# Side-chain swaps in a minibinder against a DUF982 protein

The target, a DUF982 domain-containing protein from the Rhizobium/Agrobacterium group: MIRDAVVRVSADLNWNEPVSAVSRGLVLVTINGPAEAFDFLSNEWPARQGLIFEDARKAAMDALQGASRPADARSAFITACEDAGCLVRQIASR

The starting binder, 85 residues long: SESEKKELIEQIKALLEKIRRNPELYEIVKRIINKPEVSEAIEQFIKSLIAAINGESSEEEIKEAIKKLKELIKKLEEEVKKEKQ

Predicted complex (target, then binder):
Amino acid sequence: MIRDAVVRVSADLNWNEPVSAVSRGLVLVTINGPAEAFDFLSNEWPARQGLIFEDARKAAMDALQGASRPADARSAFITACEDAGCLVRQIASR
Amino acid sequence: SESEKKELIEQIKALLEKIRRNPELYEIVKRIINKPEVSEAIEQFIKSLIAAINGESSEEEIKEAIKKLKELIKKLEEEVKKEKQ
């Protein structure tokens, strides 16, 4: 039986390393994969929606549909968050 | 120093958590930030908070961000009290 990628994509596609960002609502959120990234871009985006934003949103949707790798969506999402200035970088604990 | 900055950055994170944990504050924040006349100001404020959290700001800039965030939270708490009357 061929797996239905659309039905099982959200949790199975999560990234090994999450991405942290600050939402438009002033909330520090942790984004674990393409589904959460798509939701953040669509509903919580704190900046203007330019081409980099649109590329990231498309990359997240493509990953959810099995058309691209989850890692490609992560890279595009990080790039968009960096451009928008909402990316929180992990700081190693000492 | 790095230690002093780290403590200040944790304060910013705690203040953001205060908003997240209080649904009444969060709902008022959402109403304020959805007004088009404040959209650019909110974007710039978020950028300043992120720069502080990422260790890219001076101690003085981090302290100013904390001051502004505390003032915002105080105003939000006052609005919550008014809405309950």
């Amino acid at each position: 039986m061929i797996r239905d990628a659309v039905v099982r994509v959200s949790a199975d596609l999560n990234w090994n390393e999450p991405v942290s960002a600050v939402s438009r609502g002033l909330v520090l959120v942790t984004i674990n994969g393409p589904a959460e990234a798509f939701d953040f871009l669509s509903n919580e985006w704190p900046a203007r929606q330019g081409l980099i934003f649109e590329d990231a949103r498309k990359a997240a949707m493509d990953a959810l549909q099995g058309a691209s790798r989850p890692a490609d969506a992560r890279s595009a999402f990080i790039t968009a968050c960096e451009d928008a200035g909402c990316l929180v970088r992990q700081i190693a604990s000492r | 120093s790095e230690s002093e900055k780290k403590e200040l950055i944790e304060q910013i994170k705690a203040l953001l958590e205060k908003i997240r944990r209080n649904p009444e504050l969060y709902e008022i924040v959402k109403r304020i930030i959805n007004k088009p006349e404040v959209s650019e100001a909110i974007e710039q404020f978020i950028k300043s908070l992120i720069a502080a959290i990422n260790g890219e700001s001076s101690e003085e800039e981090i302290k100013e961000a904390i001051k502004k965030l505390k003032e915002l939270i105080k105003k939000l708490e006052e609005e919550v009290k008014k809405e309950k009357q």

The site combines the target's strand and loop residues V22 to L28, its P46 to R48 loop, and the stretch from A84 to R89. Binder helices 1 and 2 lie against target R24 to V27, while helix 3 runs across all three segments. Every structure and binding effect described here is computed, not measured. Each candidate is built on the running best, initially the starting binder.

## Around target L26 and G85

The first candidate is L72->E, in binder helix 4, where the leucine just grazes target L26. The swap is predicted to leave a weaker binder. No reliable pose emerges, though a charge may be unwelcome so near a hydrophobic side chain.

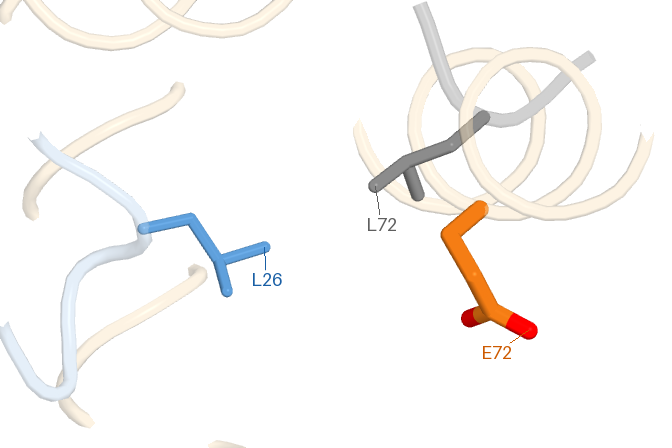
Binder L72->E beside target L26, with the old side chain gray, the new one orange and the target residue blue. Each close-up shows one of several predicted models, with close polar atoms joined by dashes; a bond that most other predictions lack is treated as absent in the text.

K47->Y replaces a helix 3 lysine that brushes target A84 and G85. This weakens predicted affinity. The tyrosine cannot be placed with confidence; possibly this edge suits a flexible side chain better than a rigid ring.

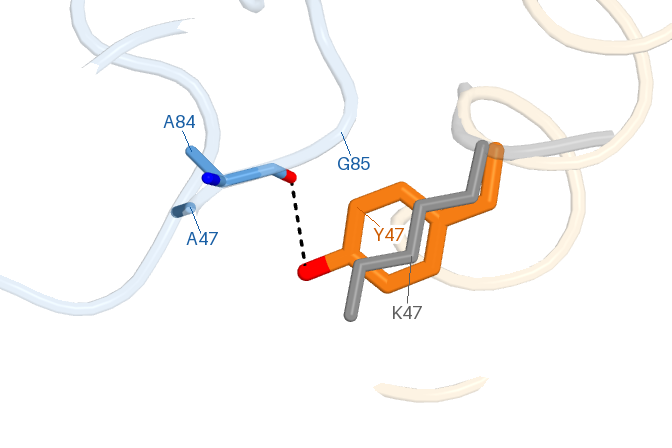
K47->Y with target A47, A84 and G85.

V29->N + I50->F changes a valine resting on target G25 and an isoleucine nestled among target V22, G85, C86 and L87. The variant is expected to associate far less readily than the running best. Its placement is uncertain. The ring may crowd the pocket, or asparagine may spoil a nonpolar contact, but the effects cannot be separated.

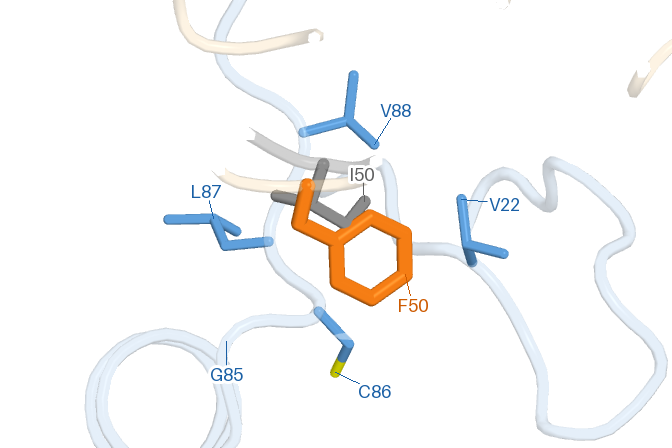
I50->F among target V22, G85, C86, L87 and V88.

## Outside the contact surface

E40->R reverses a charge on helix 3, at a position with no lasting target contact. The model suggests that affinity stays about where it was, and the swap is not kept. Arginine finds no steady partner either, which probably explains the indifference.

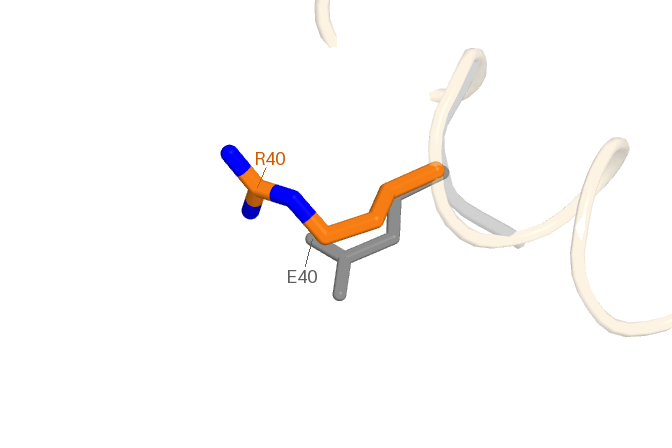
E40->R, with no target residue near enough to draw.

I9->V trims one carbon from a helix 1 residue that also lacks a steady target contact. The result is a much stronger predicted binder, which becomes the running best. Valine stays off the target too, but binder I46 now packs against target C86. The helices may settle differently, although the contacts alone hardly explain so large a gain.

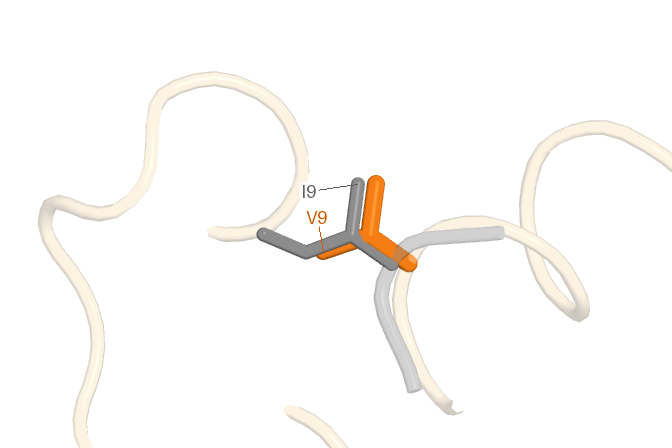
I9->V, with no target residue within drawing range.

## Helix 3 and the target loops

E43->K replaces a glutamate that, in the running best, leans on target A47 and forms a salt bridge with target R48. Computed affinity falls sharply. There is no dependable pose, but the likely cause is that an attractive charge pair becomes a repulsive one.

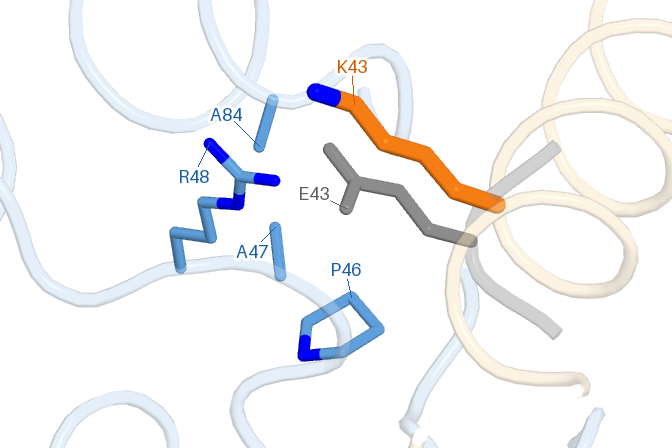
E43->K with target P46, A47, R48 and A84.

I19->D + E43->I alters the same glutamate, along with a helix 1 isoleucine in glancing contact with target G25 and L26. The model puts affinity far lower than before, and it settles on no clear arrangement. Isoleucine cannot make the salt bridge, and aspartate brings charge near a leucine; either could be responsible.

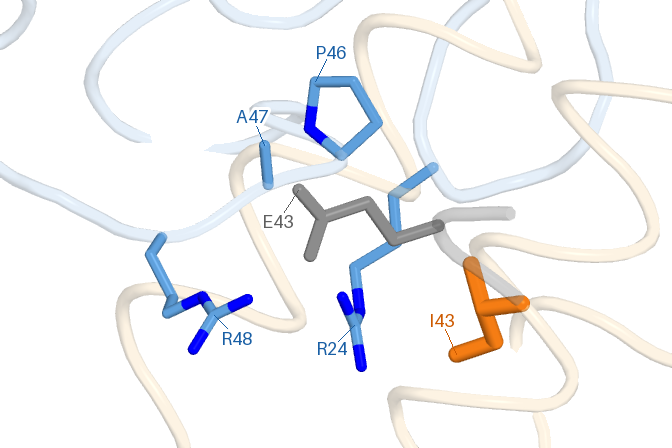
E43->I laid onto the earlier design's pose, with target R24, P46, A47 and R48.

I46->R puts a long, charged side chain where isoleucine sits against target V22, L26 and C86. This variant is predicted to associate less readily. Arginine packs against target V22, L26 and P46 and hydrogen bonds to the backbone of target G85. However, binder I33 and S39 lose their hydrogen bonds to target R24, and binder E43 comes off target A47. Accommodating arginine seems to cost the neighbors more than its new bond repays.

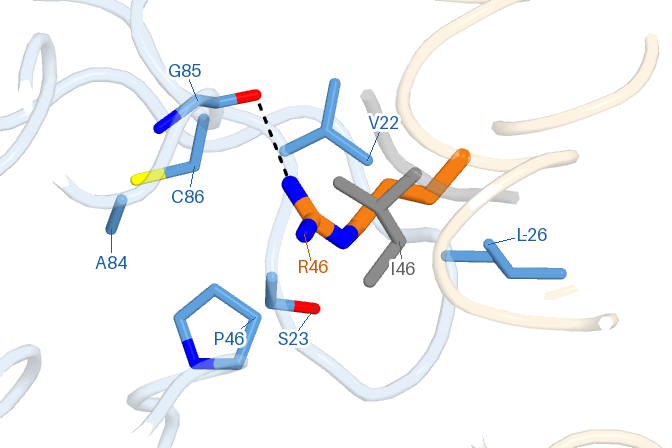
I46->R among target V22, L26, P46, G85 and C86.

N54->S shortens a residue that hydrogen bonds to the backbone of target L87 and R89 and lies against target V88 and R89. The prediction is a far weaker binder, with no trustworthy pose. Asparagine's amide can donate and accept hydrogen bonds at separate atoms, and serine's short hydroxyl probably cannot span the same backbone groups.

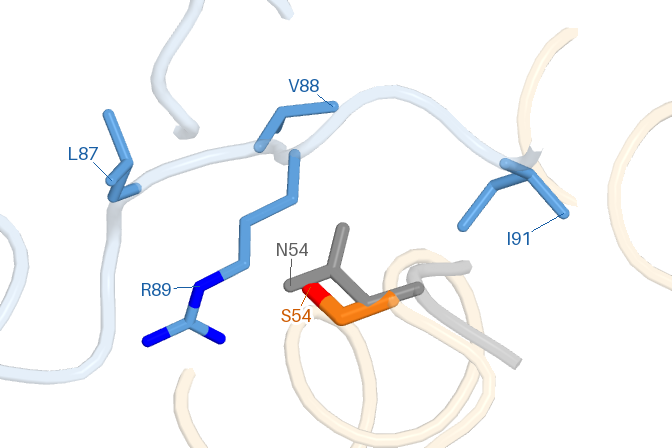
N54->S beside target L87, V88, R89 and I91.

## Helices 1 and 2 along target L26 and V27

L16->I exchanges a leucine packed against target L26 for its isomer. Predicted affinity drops steeply. The complex is too uncertain to read contacts from, but hydrophobicity hardly changes, so shape is the likely issue: isoleucine branches closer to the backbone.

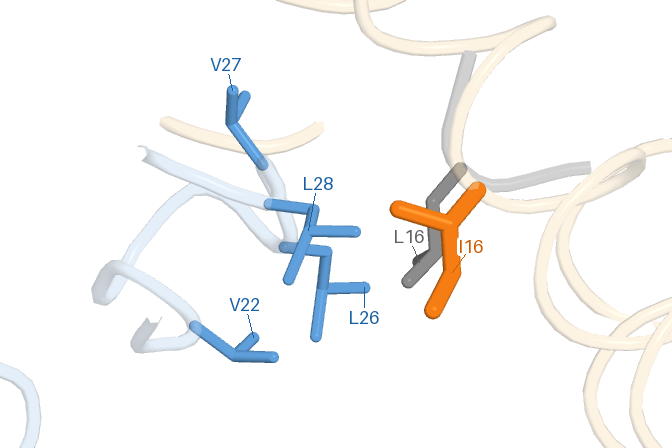
L16->I with target V22, L26, V27 and L28.

Y26->D replaces a helix 2 tyrosine lying on target V27. The model suggests higher affinity than before, and the swap joins I9->V in the running best. Aspartate only skims target V27, while binder I46 gains packing against target R24. The ring is apparently dispensable, and removing it may let the binder seat better.

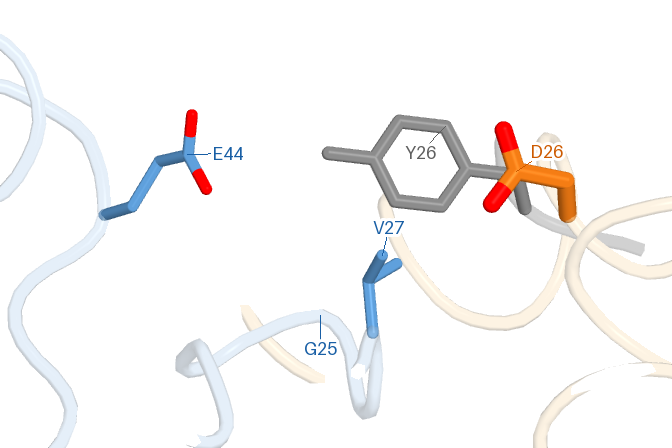
Y26->D with target G25, V27 and E44.

L16->Q puts a polar amide in place of the leucine touching target L26. The variant is expected to associate much less readily than the running best. No convincing pose results, but the loss fits a position that needs both leucine's shape and its nonpolar surface.

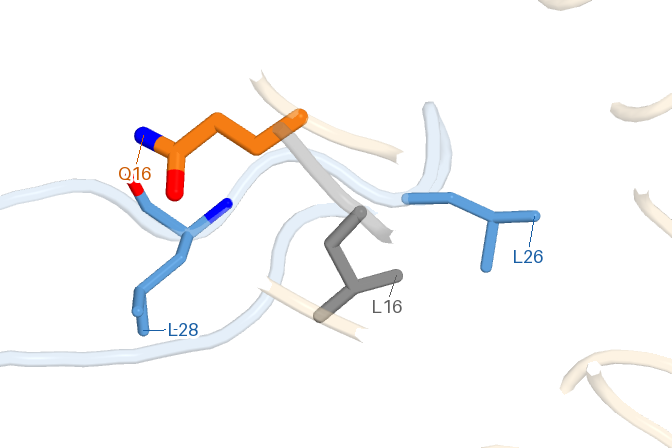
L16->Q laid onto the earlier design's pose, beside target L26 and L28.

## Around target V22, R24 and L26

L16->M + S39->L changes that leucine again, together with a serine that hydrogen bonds to target R24. The pair leaves a far weaker binder in the model. Methionine contacts target V22, V27 and L28 in place of L26, the new leucine holds no steady contact, and binder I46 loses its packing on target R24. Leaving target L26 and releasing R24 are both plausible costs, so neither swap takes the blame alone.

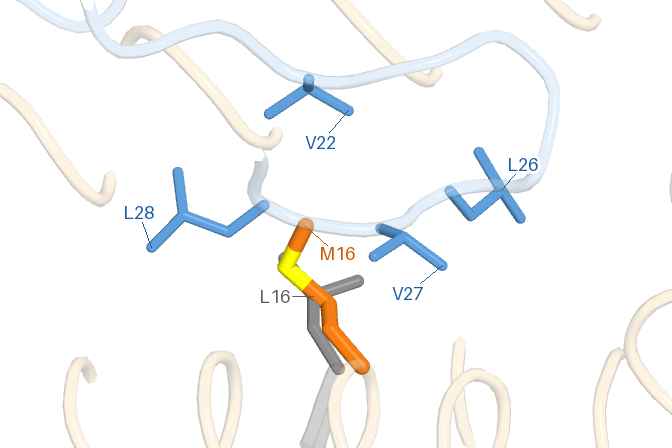
L16->M with target V22, L26, V27 and L28.

E43->D + I46->R shortens the glutamate that meets target A47 and R48, and replaces an isoleucine now touching target V22, R24, L26, P46 and C86. This greatly weakens computed affinity. Aspartate loses the salt bridge and merely brushes target P46, suggesting that reach matters as well as charge. Arginine makes the same contacts as before, including the bond to target G85. Binder K13 and N54 gain packing on target L28 and V88 respectively, but binder F45 leaves target L26, and both hydrogen bonds to target R24 vanish again. Both swaps may contribute.

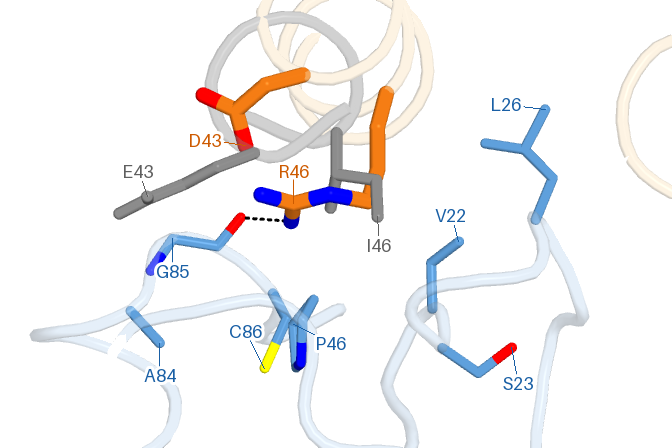
I46->R + E43->D, with target V22, L26, P46, G85 and C86.

I33->L + L69->F changes an isoleucine that meets target R24 through packing and a backbone hydrogen bond, plus a helix 4 leucine with no persistent target contact. Modelled affinity is higher than before, and both swaps enter the running best. Binder L33 keeps the hydrogen bond and now packs against target L26, as does binder F69, while binder L16 gains target V22. Fuller burial of target L26 is a reasonable explanation, though the credit belongs to the pair.

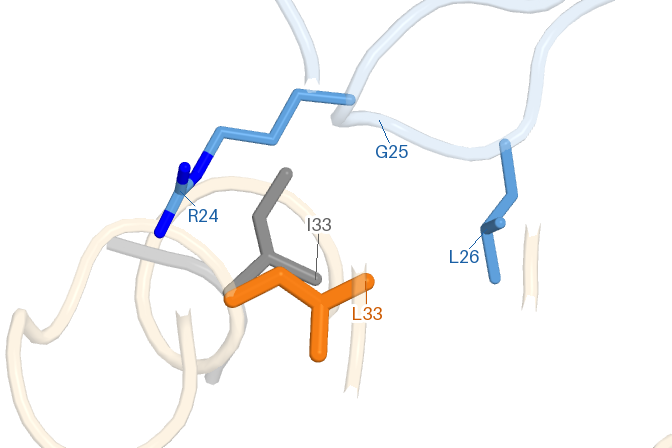
I33->L beside target R24, G25 and L26.

I46->R comes up on this new background, where the isoleucine contacts target V22, L26, P46 and C86. The variant is predicted to associate far less readily. Arginine retains the first three contacts but makes no bond to target G85. Binder L16 loses target V22, and binder L33 and S39 lose their hydrogen bonds to target R24. Those bonds disappear in every candidate carrying this arginine, which points to their disruption as a shared cause.

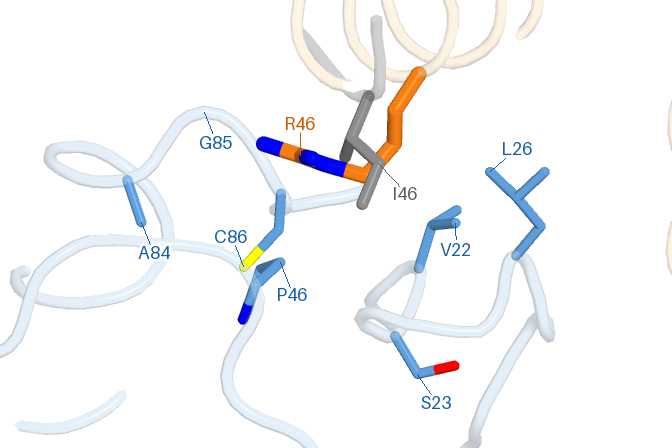
I46->R with target V22, S23, L26, P46, G85 and C86.

## The interface as a whole

The best design overall carries I9->V + Y26->D + I33->L + L69->F: SESEKKELVEQIKALLEKIRRNPELDEIVKRILNKPEVSEAIEQFIKSLIAAINGESSEEEIKEAIKKFKELIKKLEEEVKKEKQ

It is predicted to bind far better than the starting binder, and its interface is modelled with confidence.

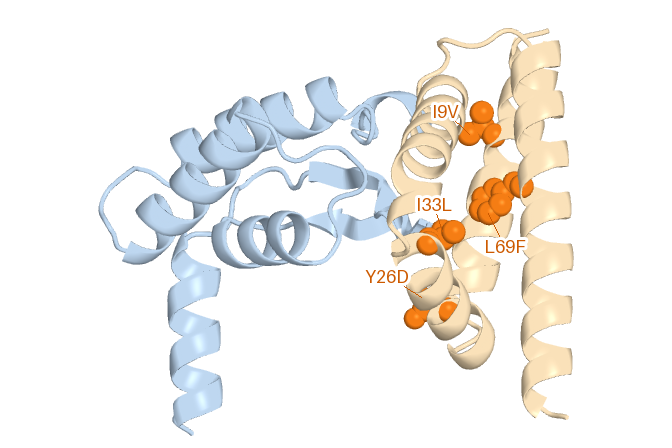
The final complex, with the target pale blue, the binder pale orange and the side chains that differ from the start as orange spheres.

The predictions favor a closely fitted hydrophobic cover for target L26, supplied by binder L16, I19, L33, F45, I46 and F69. At binder position 16, leucine fares best of the residues tried. Binder I46 and I50 extend the nonpolar surface over target V22 and C86, and both are best left as isoleucine on this evidence.

Around that center, the favored polar groups have the right reach. Binder N34, S39 and L33 hydrogen bond to target R24, the last through a backbone bond. Binder E43 pairs with target R48, binder N54 holds the backbone of target L87 and R89, and binder E56, which no swap tests, pairs with target R89.

The predictions argue against arginine at binder position 46, lysine at 43, serine at 54, tyrosine at 47 and glutamate at 72. They favor keeping the central contacts intact and adjusting their surroundings, with smaller side chains at binder positions 9 and 26, and leucine at 33 together with phenylalanine at 69.